Target, an anti-sigma factor antagonist from Micromonospora: MIPIPTWQHHVRVEHDRSVLTLSGEIDVNAAARLLDLLTATINTAELVEVDVHAVEFIDSTVISALITARNTATAVGRRLVLVNATGRVRRILQITGVLDSLLPGSS

Starting minibinder, 74 residues: MSDEELRRISPEQARAYARRARRVAARAGGDDRRTYLAIALGVLRFNRIMLRGRPEPSLREMFRRHIEAVRRLD

A model of the two together, with the target as the first chain:
Amino acid sequence: MIPIPTWQHHVRVEHDRSVLTLSGEIDVNAAARLLDLLTATINTAELVEVDVHAVEFIDSTVISALITARNTATAVGRRLVLVNATGRVRRILQITGVLDSLLPGSS
Amino acid sequence: MSDEELRRISPEQARAYARRARRVAARAGGDDRRTYLAIALGVLRFNRIMLRGRPEPSLREMFRRHIEAVRRLD
């Protein structure tokens, strides 16, 4: 039986932004890879949108990676924001109080 | 909660917060069950990071937010 990955990613570089689309279930086992991916994507555009519409689950280590990446972007004069958070993803971000800090328009 | 208060949370206290979140998860069911289990694990992980010394500011903030979230559960 071949192991099936729990999550996938896709990067689309557009004229004025890069869109990193994530899907599946993302947990502690992926956190380091995710942080590396987020960091690399910051280098492709002044705005990175992390689209999570197809993400079914994240845990606290993934949230920490997102906040670390957002802070990294800000430190180099760029922006990283989260878009399309719904379901369990939106719920854990609301419960932990970090949703507003990751949404577009936050500083 | 201050950074000093966070640094003083012992592993035993962190386990107590995690147990509280797990109890809420057990009665919540569905999507909220996974969410509260994730919070319980986060409390334990961030506590270990805090005890190792000088965690990144974002990790300290995550620990604070998890503890405060668990405190609101009952």

The site centred on two helical stretches of the target, one bearing Ser60, Thr61, Ile63, Ser64, Ile67 and Thr68, the other Arg88, Arg91, Ile92, Ile95 and Thr96. Target loop residues Glu25, Phe57 and Gly97 also took part, and the binder met this surface with helices 3 and 4. All structures and binding outcomes were computed, and none rests on a measurement. Each mutant was compared with its template, the best design up to that point.

His66Thr, in binder helix 4, greatly reduced predicted binding. The histidine had rested against target Ser60 and hydrogen-bonded to it. The mutant could not be placed reliably, but a short, β-branched threonine may have filled this space poorly.

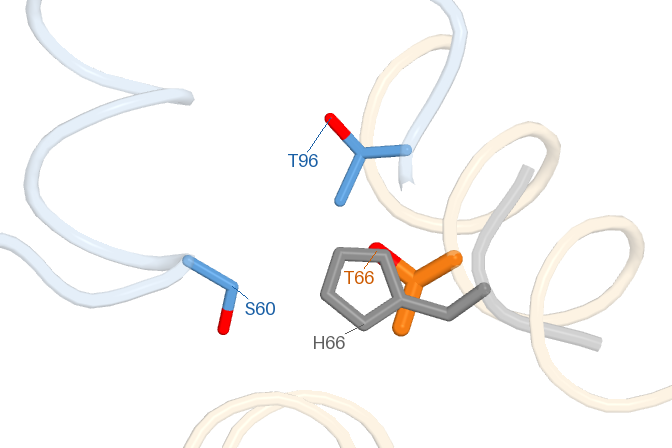
His66Thr beside target Ser60 and Thr96, with the old side chain in gray, the new in orange and target residues in blue. These views use one predicted model apiece and draw its polar contacts as dashes; the text goes by what most predictions agree on, which may be fewer bonds.

Thr35Trp, in helix 3, was expected to reduce affinity sharply. Threonine had contacted target Ile92, and no dependable complex emerged with tryptophan, whose indole was probably too bulky.

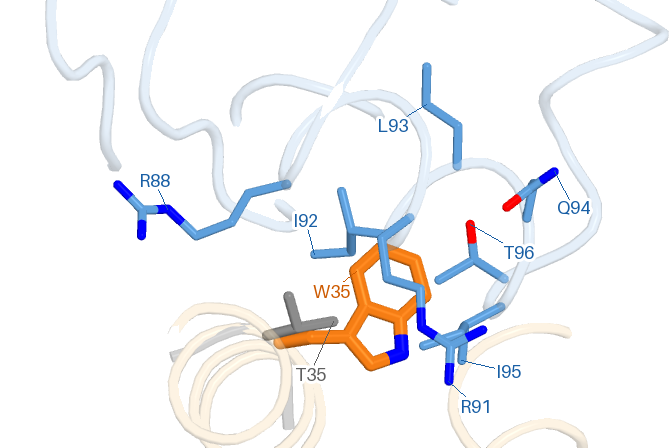
Thr35Trp overlaid on the template's pose, near target Arg88, Arg91, Ile92 and Ile95.

With Ala69Tyr, in helix 4, predicted binding fell steeply. The alanine methyl had sat against target Ile95, perhaps too closely to admit an aromatic ring, although the mutant's binding mode was uncertain.

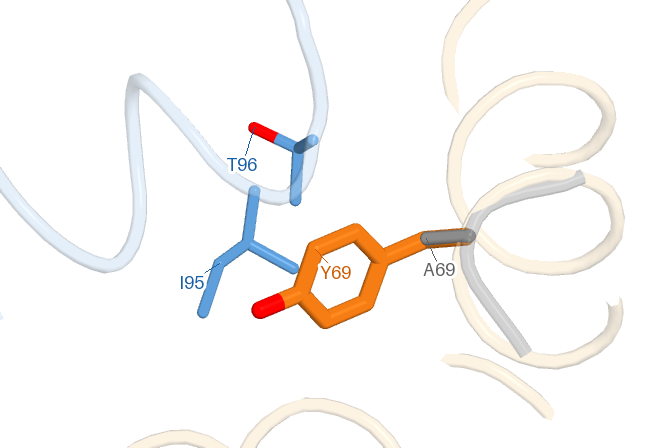
Ala69Tyr overlaid on the template's pose, with target Ile95 and Thr96.

Arg34Val, Ser58Leu and Arg72Trp together greatly reduced predicted binding. Their hydrophobic side chains displaced, respectively, a salt bridge to target Glu25, a hydrogen bond to target Thr68 and another to the backbone of target Ile95. The resulting model was unreliable, and no single replacement could be blamed.

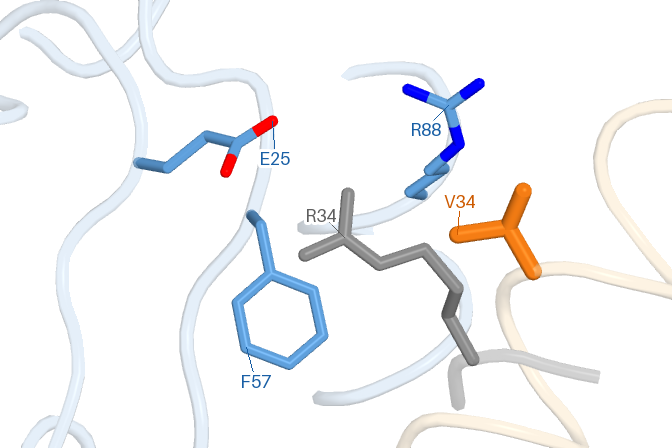
Arg34Val with target Glu25, Phe57 and Arg88.

Asp31Glu, in helix 3, left predicted binding essentially unchanged. The longer acid still touched target Arg88 but no longer formed a salt bridge with it, and binder His66 lost its packing against target Ser60.

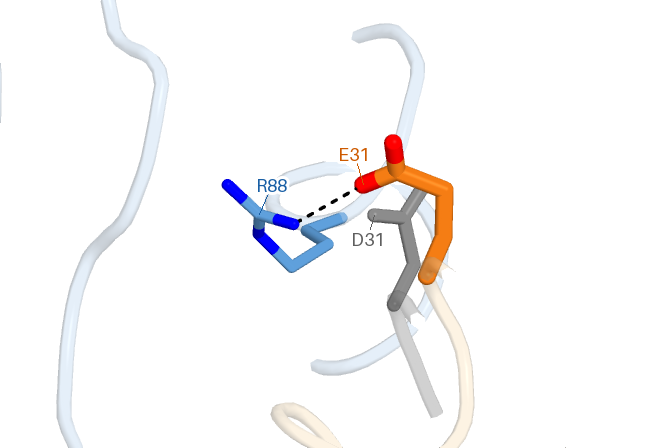
Asp31Glu beside target Arg88.

Met62Arg, in helix 4, was expected to reduce affinity severely. Methionine had lain against target Ile63 and Ser64. No trustworthy arrangement was found for the mutant, possibly because burying a charge beside an isoleucine is costly.

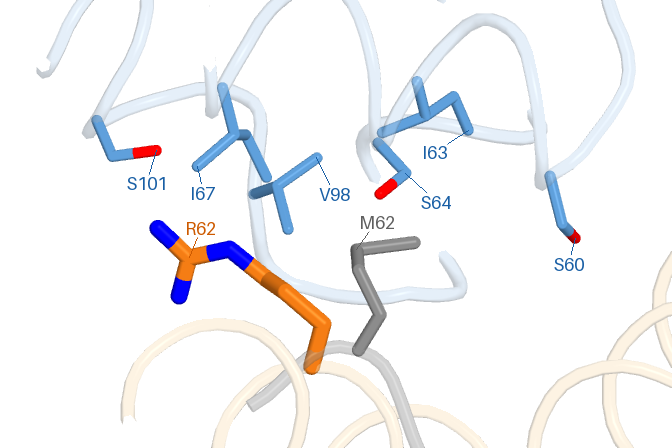
Met62Arg overlaid on the template's pose, near target Ser60, Ile63, Ser64 and Ile67.

Thr35Ile improved predicted binding. Isoleucine kept the contact with target Ile92 and also reached target Arg91. Binder Ile39 gained a contact with target Thr96, while binder Ala38 lost one with target Phe57. Exchanging a hydroxyl for an ethyl group plausibly suited this nonpolar patch without imposing the bulk of tryptophan. This mutant became the template.

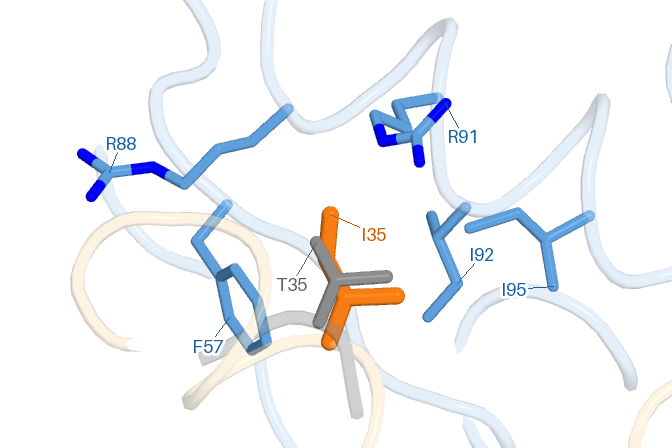
Thr35Ile among target Phe57, Arg88, Arg91, Ile92 and Ile95.

For Phe46Gln, in helix 3, predicted binding was much reduced. The ring had covered target Ser60, and the mutant's placement was in doubt. Although serine is polar, a broad, rigid face may have served better there than a flexible amide.

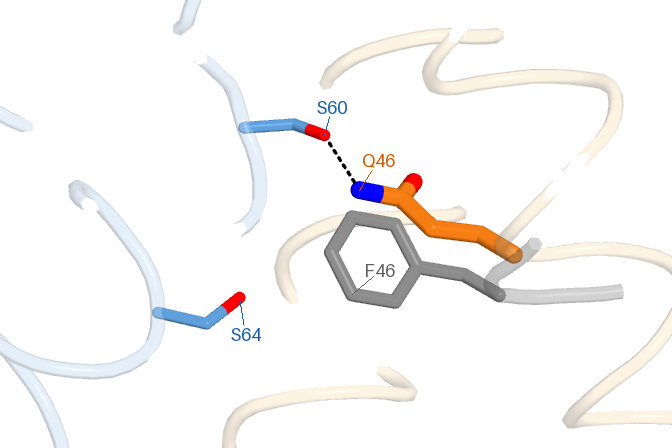
Phe46Gln with target Ser60 and Ser64.

Leu59Gln, in helix 4, was expected to enhance affinity. Both side chains only grazed target Ser64, so their own contacts did not explain the gain. Binder Ser58 and Glu61 newly met target Ile67, however, and binder Met62 met target Ser60, suggesting that the helix had settled differently. The replacement joined Thr35Ile in the template.

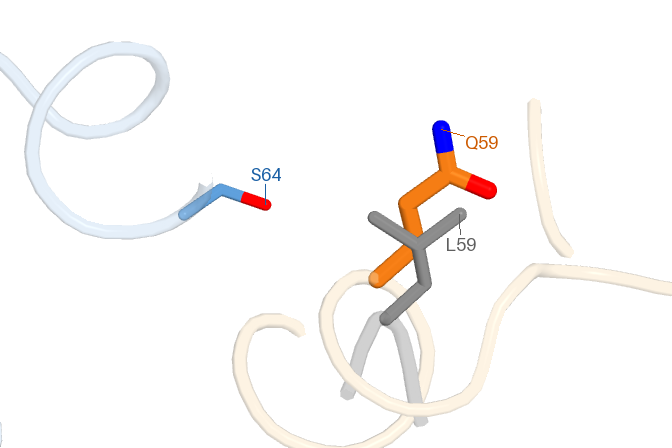
Leu59Gln beside target Ser64.

Asp31Glu, made on this new template, reduced predicted binding. Glutamate again stayed in contact with target Arg88 while giving up the salt bridge. The shorter aspartate seemed better placed for ion pairing, though the contacts did not show why the loss mattered only in this background.

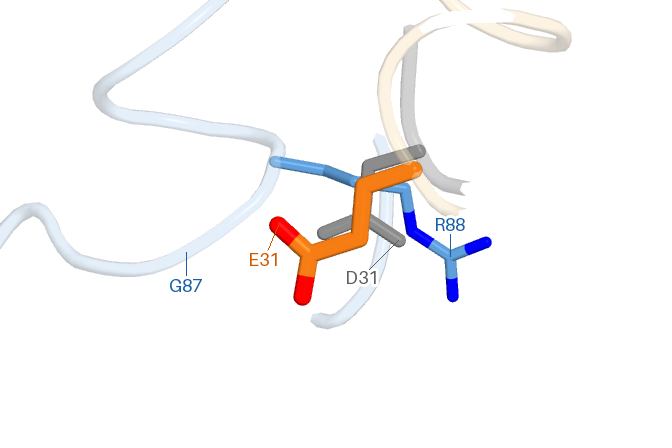
Asp31Glu with target Gly87 and Arg88.

With Tyr36Met, in helix 3, expected affinity declined. Tyrosine had leaned on target Ile95, which methionine scarcely reached, and binder Glu61 lost contact with target Ile67. The ring probably offered a wider packing surface.

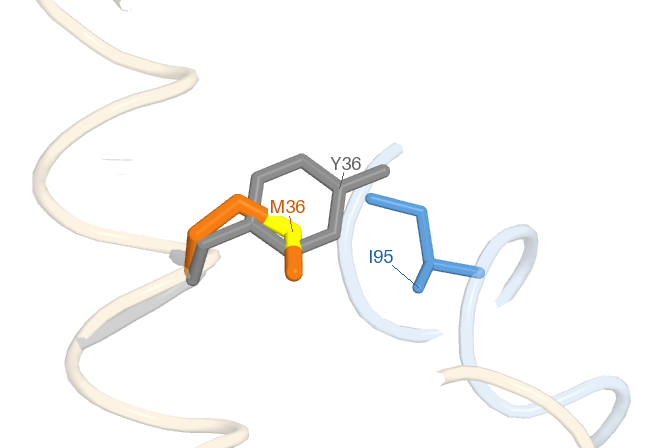
Tyr36Met beside target Ile95.

Ala38Gln, in helix 3, reduced predicted binding. Alanine had only brushed the target, whereas glutamine pressed against target Phe57 and Ile92 and hydrogen-bonded to the backbone of target Ile58. These added contacts did not account for the result; crowding or desolvation of the amide may have outweighed them.

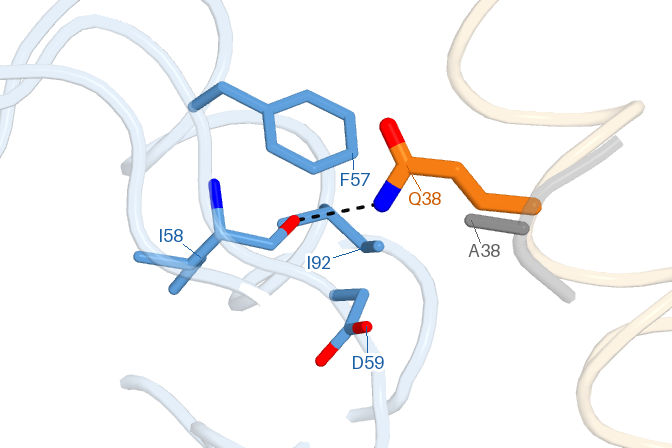
Ala38Gln with target Phe57, Ile58, Asp59 and Ile92.

The combination of Ile35Thr, Leu51Arg and Ser58Glu was expected to reduce affinity. Threonine retained target Ile92 but relinquished target Arg88 and Arg91. Binder position 58 switched its hydrogen bond from target Thr68 to Asn71, and position 51 made no consistent contact in either form. Binder Glu61 and Met62 withdrew from target Ile67, although binder Tyr36 and Ile39 gained contacts. A cost from the reversion would fit the earlier Thr35Ile result, but the other replacements could also have contributed.

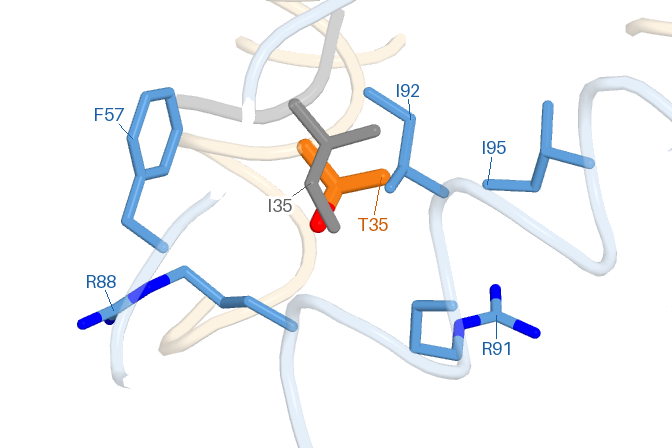
Ile35Thr near target Arg88, Arg91 and Ile92.

A mutant carrying Ile35Val, Arg65Ile and Ala69Thr showed reduced predicted binding. Valine kept the same partners as isoleucine, and binder Thr69 added target Thr96, but position 65 lost its hydrogen bond to the backbone of target Gly97. Binder Ser58, Glu61 and Met62 also parted from target Ile67. The individual effects could not be separated.

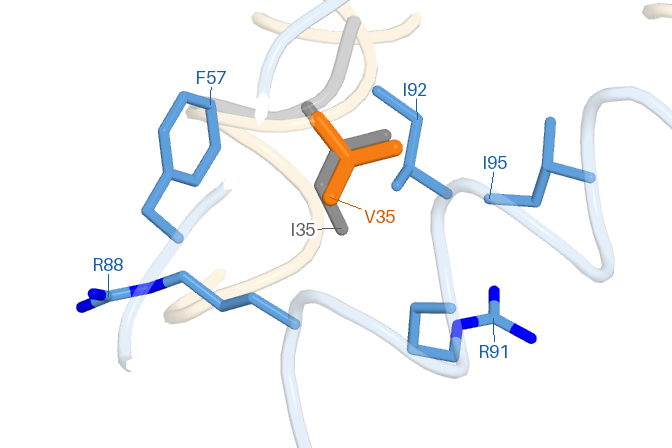
Ile35Val near target Arg88, Arg91 and Ile92.

Ile35Glu lowered expected affinity. Glutamate preserved the existing packing, reached target Ile95 and formed a salt bridge with target Arg88, but binder Asp31 lost its own bridge to that arginine. The mutant thus appeared to trade one ion pair for another while bringing a charge against nonpolar side chains.

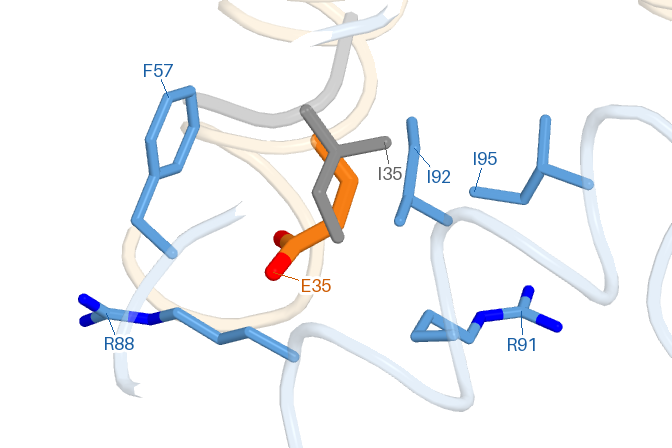
Ile35Glu among target Arg88, Arg91, Ile92 and Ile95.

After Arg34Ile, in helix 3, predicted binding was reduced. Contact with target Phe57 survived and binder Arg45 gained target Val28, but the salt bridge to target Glu25 disappeared. That pairing was apparently worth more than relief from the nearby positive charge of target Arg88.

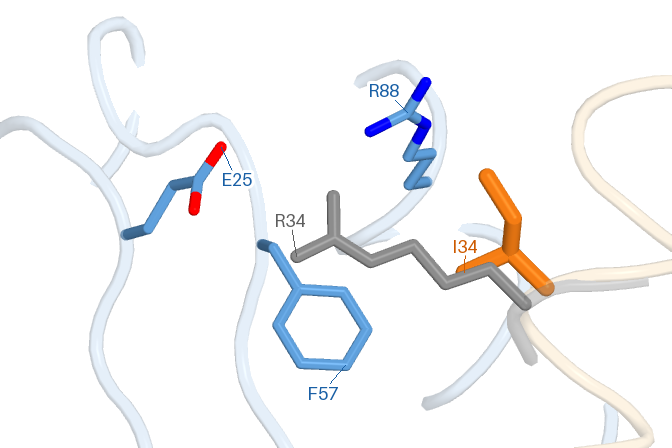
Arg34Ile with target Glu25, Phe57 and Arg88.

Ile35Val, Phe46Asp and Glu61Asp were jointly expected to reduce affinity greatly. Valine again held its contacts, but binder Asp46 hardly touched target Ser60, where the ring had spanned Ser60 and Ser64, and binder Asp61 only skimmed target Ile67. Binder His66 lost its hydrogen bond to target Ser60, though some contacts formed elsewhere. Given Phe46Gln, removal of the ring was a likely contributor, but it was not isolated here.

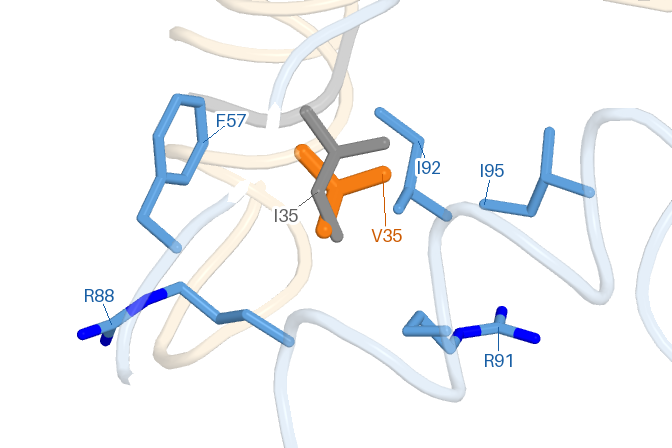
Ile35Val with target Phe57, Arg88, Arg91, Ile92 and Ile95.

Leu41Asp, His66Leu and Leu73Ala together improved predicted binding. Binder Leu66 lay against target Ser60 in place of the histidine's hydrogen bond, while positions 41 and 73 had no persistent target contact before or after. Binder Arg45 shifted from target Thr61 to Val28, binder Met62 from target Ile67 to Thr96, and binder Phe46 gained target Thr61; binder Ile39 lost target Ile95. Leucine may have filled space that threonine could not, but the gain belonged to the set, and all three replacements were kept.

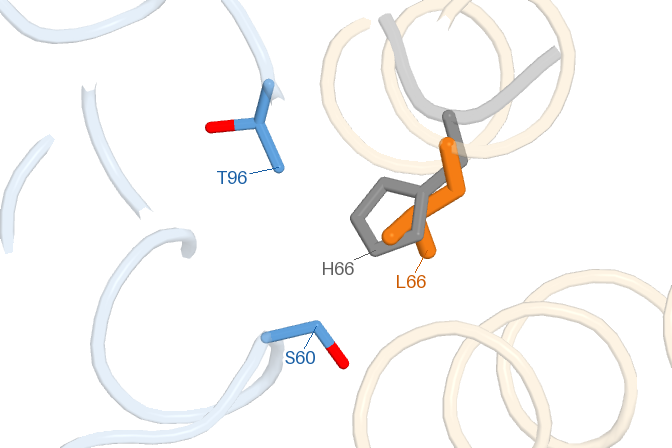
His66Leu beside target Ser60 and Thr96.

This last mutant was the best design overall. It carried Thr35Ile, Leu41Asp, Leu59Gln, His66Leu and Leu73Ala, and its confidently modelled complex showed greatly improved predicted binding over the start.

Final sequence: MSDEELRRISPEQARAYARRARRVAARAGGDDRRIYLAIADGVLRFNRIMLRGRPEPSQREMFRRLIEAVRRAD

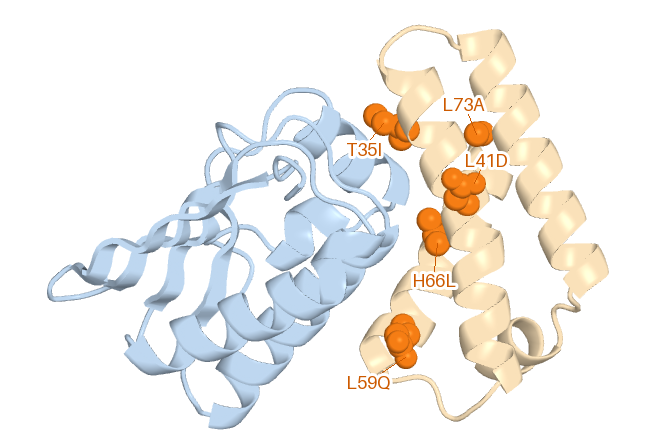
The final complex, with the target in pale blue, the binder in pale orange and side chains that differ from the start as orange spheres.

On binder helix 3, the predictions favored a medium-sized aliphatic residue, Ile35, against target Arg88, Arg91 and Ile92, with aromatic rings at position 36 against target Ile95 and at 46 over target Ser60 and Ser64. They also favored Asp31 and Arg34, paired with target Arg88 and Glu25 respectively. On helix 4 they preferred methionine at 62, against target Ile63, and glutamine over leucine at the peripheral position 59. Support for Leu66, and for the hydrogen bonds of binder Ser58, Arg65 and Arg72, came only from combined replacements. The predictions disfavored enlarging binder Ala38 or Ala69, bulk or negative charge at 35, positive charge at 62, polar side chains at 46 and threonine at 66.